Researcher: The target is a WGR domain-containing protein from Iodobacter: MAKKLSEEHQQLLDQLQSARCIEWHSIDPSRNRFRFYIIECLPADLFGMLELTIRNGRIGHVSANKPRCLVVVESVQEQVTAMRKECARRLKHGYMPVIVHQ

The starting nanobody, numbered sequentially along its chain, is: QVQLQESGGGLVQAGGSLRLSCAASGGTKILLYMAWFRQAPGKAREFAAGINREGYITDYEDSVKGRFTISRDNAKNTMYLQMNSLKPEDTAVYYCAAAVLVTGYGPRRESDYDYWGKGTQVTVSS

Modelled complex:
């Protein structure tokens, strides 16, 4: 049985349903927490495979961090489902969306 | 439908202070970014200040930086603009604006915003 999201979280998920790329922040200065998390739906490759990628780290760090594959799927519907699932996880872990691309 | 209602405008002497409020009501949308625009007589409506939902990303137009402070109380669905050291050139109708989705750190164009208040007059006398 899936854990129920708050009303605010559910509304945010609905607002984000067409997003292709989202930058998330988790900010708590009292605990020196300044984290970002970027998730992106990549377009299908030459073989029709669809990737969902992430990049995360500390805000303001100019590292050579590269996107990492979270999942590879065979359909747009599966990619959308994976995106929504990951958005729900970010909200449950105290992230809020900051920049959204459709 | 989200409705935005401004309050706190009025007449004040140069050097004085005012605090504007913008109350959001009437909808279920989470407003990820809110801003104040202003329209001086005979001029286009222009961005003044903006703030993200959590309040740690703020943006100020250069002419108000250091004098105006934007803030937000999400429990009350209300945004504020504290205006200090007011000048006659700050005379304008001040509009509250809100966006459901944000595509950058400093949305400053009217087209970046989905909802608008009706405005409140601020008049700063010499």

Modeller: Every structure and outcome here is a computed prediction, with no lab measurement behind it.

Researcher: Should the binder's Y105->D, in CDR3, be considered a downgrade from the starting design?

Modeller: Yes, a predicted downgrade. Tyrosine hydrogen-bonds to target E23 and rests against H25 and I99, all on strands. Aspartate only grazes I99, and its negative charge probably suits the neighbourhood of E23 poorly.

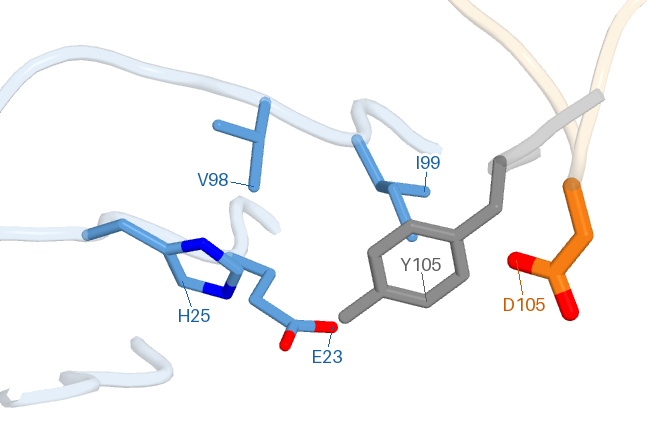
Y105->D beside target E23, H25, V98 and I99, with the old side chain gray, the new one orange and target residues blue. Each close-up shows one of several predicted models, with close polar atoms joined by dashes; a bond that most other predictions lack is treated as absent in the text.

Researcher: Do I30->N in CDR1 and L101->S in CDR3 together reduce affinity?

Modeller: Yes, predicted affinity falls sharply, and the complex cannot be placed reliably. In the parent, I30 lies against E8, Q11 and L12 of a target helix, while L101 meets target V100 and Q102. Both hydrophobic contacts give way to small polar residues, so either could be responsible.

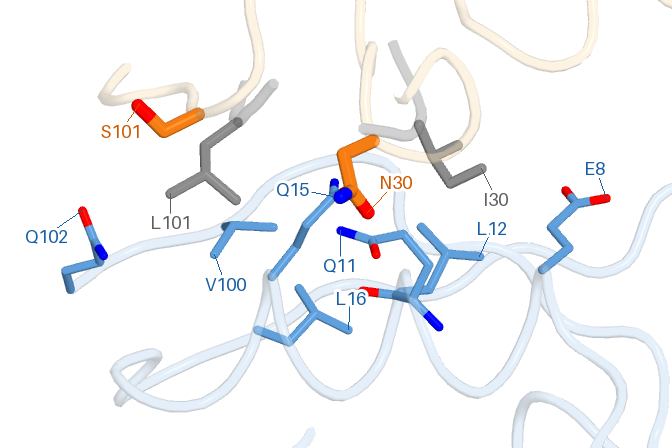
I30->N and L101->S laid onto the parent's pose, near target Q11, L12, Q15, V100 and Q102.

Researcher: Would ordering G104->S, in CDR3, give me a better binder?

Modeller: Yes, a better predicted binder, and it becomes the parent. Both residues merely brush target I99, so contacts don't explain the gain. Serine may restrain a loop that glycine leaves flexible.

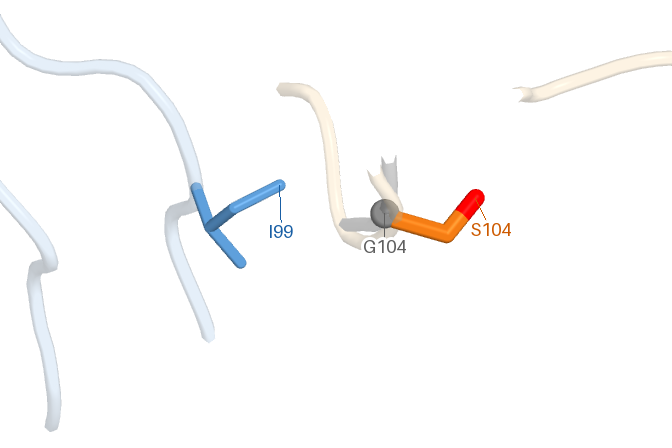
G104->S beside target I99.

Researcher: Would I30->H with CDR3's T103->I be preferred for engaging the target?

Modeller: No, the parent is predicted to bind far better, and the variant finds no dependable docking position. Histidine may fit the helix less well than aliphatic I30. T103 only skims target I99, V100 and H101, but its replacement could also contribute.

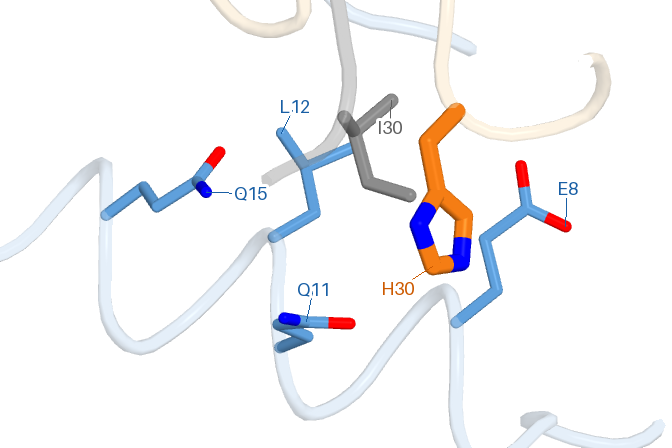
I30->H beside target E8, Q11, L12 and Q15.

Researcher: Is R53->L with Y56->V, both in CDR2, a downgrade?

Modeller: Yes, a large one in the prediction. Leucine trades the salt bridge to target E8 for contact with M96. Valine still touches target I27 but loses tyrosine's hydrogen bond and packing with H25. Other contacts shift too, with the binder's L32 leaving target P97, which suggests a wider disturbance.

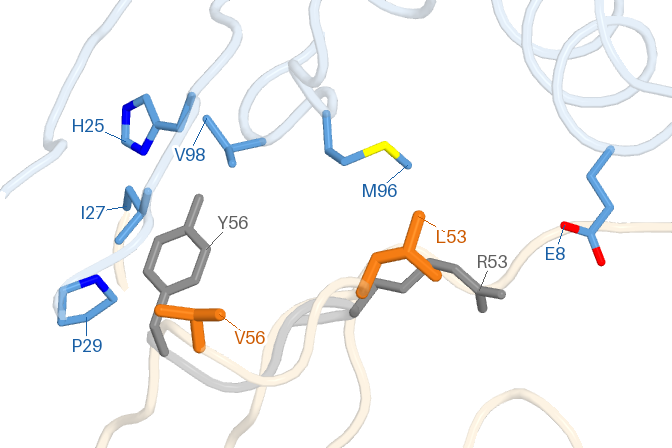
R53->L and Y56->V among target E8, H25, I27 and M96.

Researcher: Do V100->Q and Y105->E in the binder's CDR3 lower affinity?

Modeller: Yes, modelled affinity decreases. Glutamine loosens valine's contact with target Q15. Glutamate keeps touching target I99, but replaces the hydrogen bond to E23 with a like charge close by. That probable repulsion echoes the aspartate result, though both substitutions may matter.

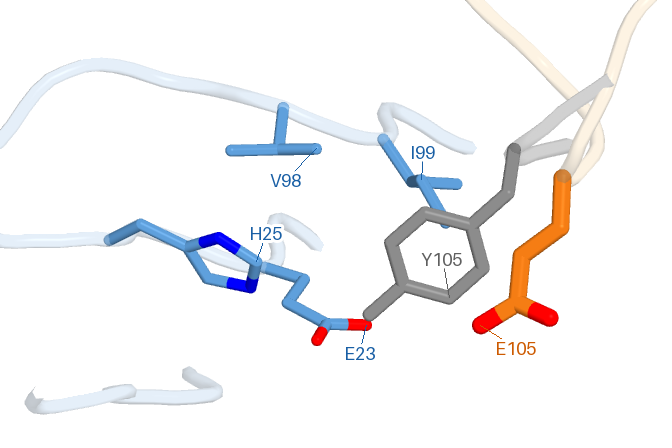
Y105->E beside target E23, H25, V98 and I99.

Researcher: Would ordering L101->R with V102->L, also in CDR3, get me a better binder?

Modeller: No, a much worse one is expected, with no trustworthy arrangement of the complex. In the parent, L101 sits against target V100, and V102 pairs with that residue backbone to backbone. Adding charge and bulk here may disrupt this close fit along the strand.

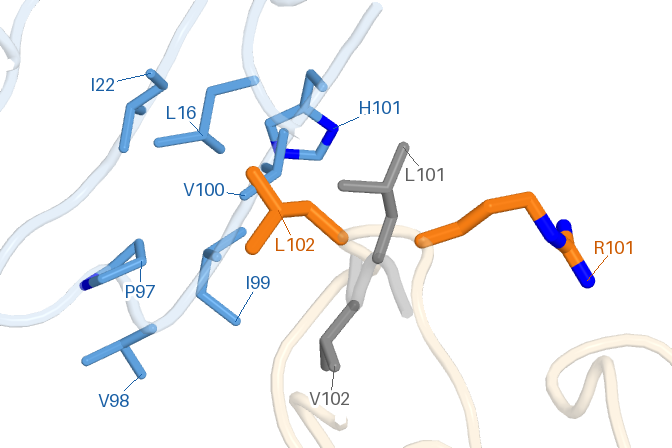
L101->R and V102->L laid onto the parent's pose, near target L16, I22 and P97 through H101.

Researcher: Would I30->V with L32->I, both in CDR1, be preferred over the parent?

Modeller: No, the prediction favors the parent. Valine keeps most helix contacts, including the backbone hydrogen bond to target Q15, but no longer packs against that residue. Isoleucine only grazes target P97, where leucine sits firmly. Shape seems to matter as well as hydrophobicity.

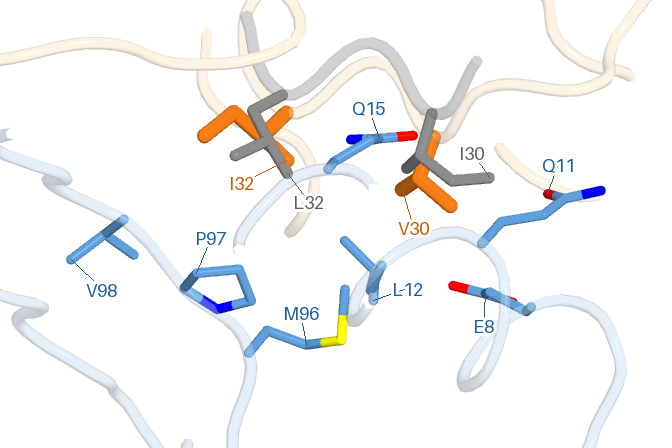
I30->V and L32->I among target E8, Q11, L12, Q15 and P97.

Researcher: Should L32->Y alone count as a downgrade?

Modeller: Yes, a large predicted downgrade, leaving the binding geometry uncertain. The space leucine occupies against target P97 is probably too tight or too nonpolar for a ring bearing a hydroxyl.

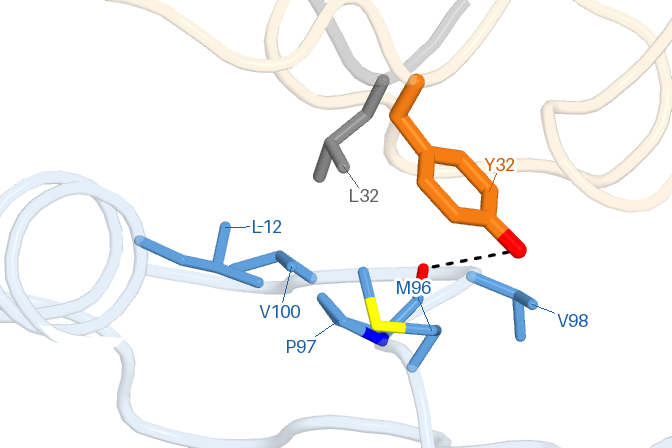
L32->Y beside target L12, M96, P97, V98 and V100.

Researcher: Does R53->Y with Y105->K reduce affinity?

Modeller: No, predicted affinity seems steady, and the parent stays. Y53 exchanges the salt bridge for a hydrogen bond to target E8 and lies against both E8 and M96. K105 retains target I99 but gives up E23 and H25. A gain may offset a loss, or lysine may simply be tolerated near acidic E23.

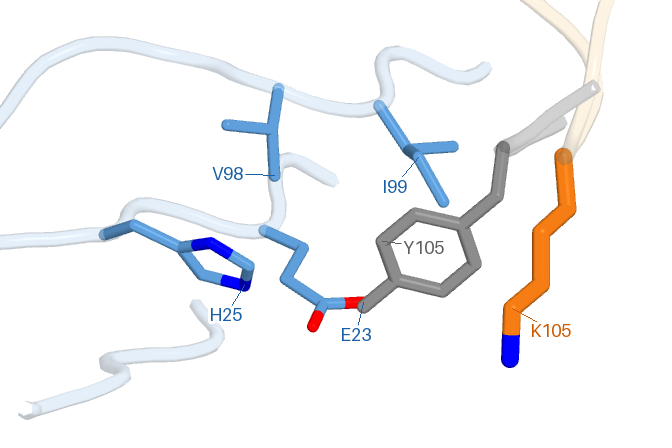
Y105->K beside target E23, H25, V98 and I99.

Researcher: Would ordering R53->Y with CDR1's K29->T give me a better binder?

Modeller: Yes, a better one by prediction, and both enter the parent. Y53 again hydrogen-bonds to target E8 and covers E8 and M96, while residue 29 only brushes target Q11 and Q15 before and after. The ring's added packing is the likelier cause, but neither substitution is isolated.

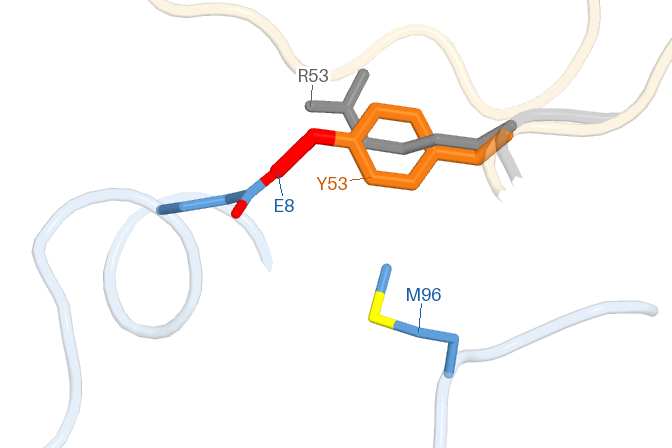
R53->Y beside target E8 and M96.

Researcher: Would T28->S with L32->F, in CDR1, engage the target better?

Modeller: No, the parent is expected to bind far better. Serine preserves the hydrogen bond to target Q11. Phenylalanine keeps target P97 and adds L12, yet the binder's V100 loses target Q15. Given the tyrosine result, I suspect a ring at 32 crowds the interface.

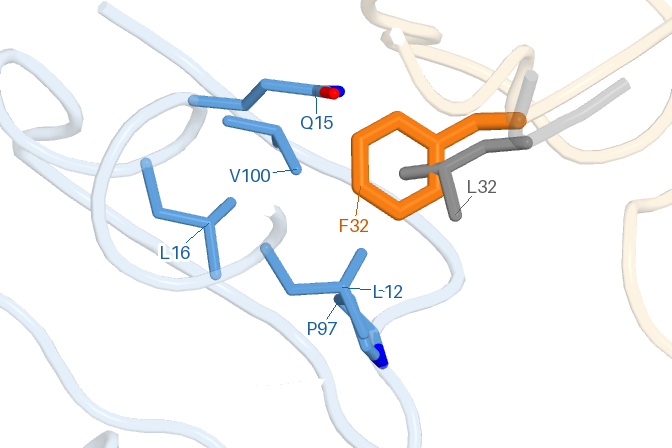
L32->F beside target L12, Q15, L16, P97 and V100.

Researcher: Is I30->S with Y56->H a downgrade?

Modeller: Yes, a steep computed downgrade. Serine adds a hydrogen bond to target Q15 but abandons isoleucine's packing against Q11, L12 and Q15. Histidine preserves tyrosine's contacts with target H25 and I27, so the lost helix packing is the stronger suspect.

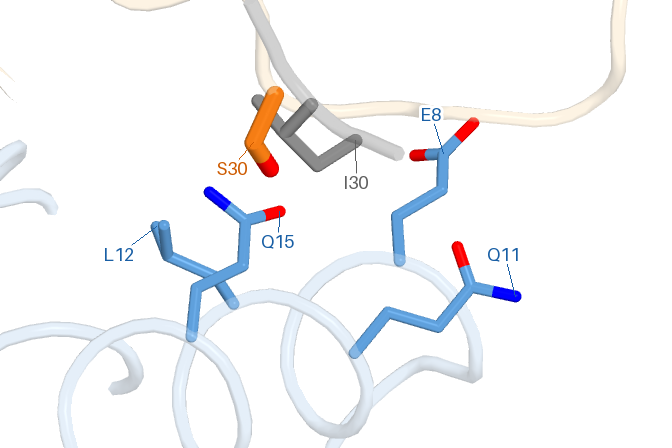
I30->S beside target E8, Q11, L12 and Q15.

Researcher: Do E54->G and Y56->D, in CDR2, weaken binding?

Modeller: Yes, predicted affinity drops. Glycine has no side chain to replace glutamate's contact with target M96, and aspartate keeps target I27 but loses H25. The binder's V100 also leaves target Q15. Both smaller residues cover less of the strands, which plausibly explains the drop.

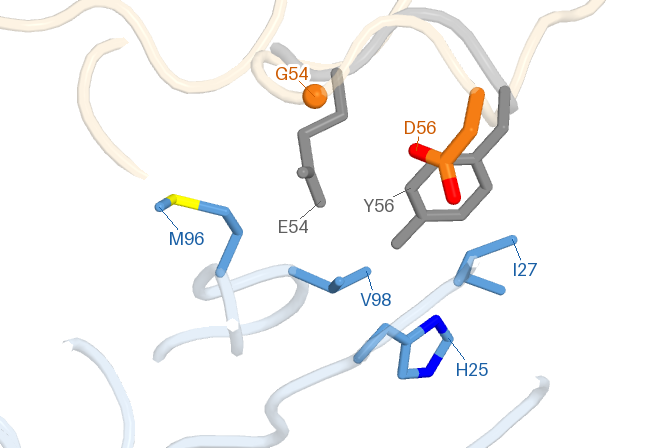
E54->G and Y56->D among target H25, I27, M96 and V98.

Researcher: Would ordering L31->F in CDR1 with G106->F in CDR3 give me a better binder?

Modeller: Yes, the prediction is better, and both are carried forward. Neither position touches the target consistently before or after, so contacts offer no explanation. The rings might support the binder's own loops.

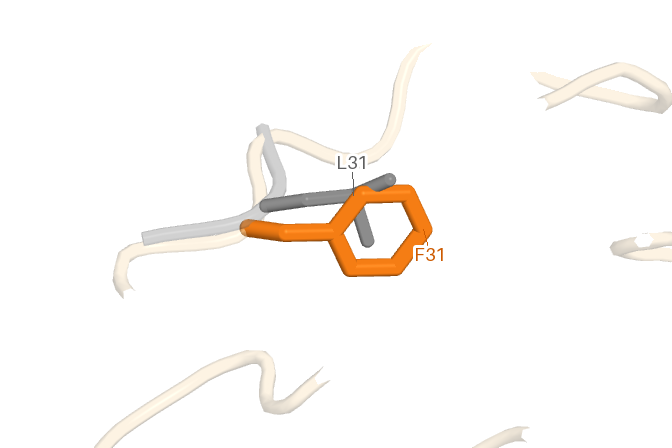
L31->F, with no target residue close enough to be drawn.

Researcher: Would I30->M with Y56->K be preferred over the parent?

Modeller: No, the parent has the stronger predicted binding. Methionine preserves the helix contacts. Lysine touches target I27 and hydrogen-bonds to its backbone, but loses H25, while the binder's V100 and Y105 lose target Q15 and V98 respectively. Removing the ring at 56 may be the main cost, though methionine could share it.

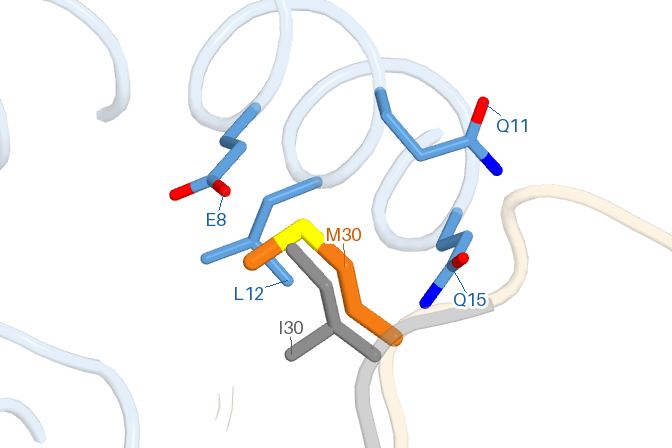
I30->M beside target E8, Q11, L12 and Q15.

Researcher: Which design is best overall?

Modeller: The one carrying K29->T, L31->F, R53->Y, G104->S and G106->F. It has a confidently modelled interface and is predicted to bind far better than the start: QVQLQESGGGLVQAGGSLRLSCAASGGTTIFLYMAWFRQAPGKAREFAAGINYEGYITDYEDSVKGRFTISRDNAKNTMYLQMNSLKPEDTAVYYCAAAVLVTSYFPRRESDYDYWGKGTQVTVSS

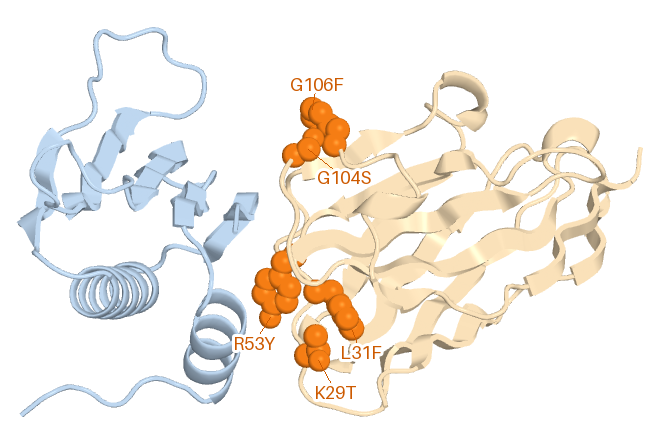
The final complex, with the target pale blue, the binder pale orange and side chains that differ from the start as orange spheres.

Researcher: What does this target want from a binder?

Modeller: The predictions favor closely fitted side chains spanning its helix and strands. At the helix, that means aliphatic I30 against target E8, Q11 and L12, supported by the binder's T28 hydrogen-bonding to Q11 and its V100 against Q15. Binder position 53 suits a tyrosine bridging target E8 and M96, so the salt bridge appears dispensable.

On the strands, they favor leucine at binder 32 against target P97, tyrosine at 56 for target H25 and I27, and tyrosine at 105 for target E23, H25 and I99. The binder's hydrophobic L101 and backbone-paired V102 hold target V100. Serine at 104 and the phenylalanine pair at 31 and 106 seem to help indirectly.

They disfavor rings at binder 32 and acids at 105. With less certainty, because these substitutions come in pairs, they also disfavor polar residues at 30 or 101 and side chains at 56 that give up target H25.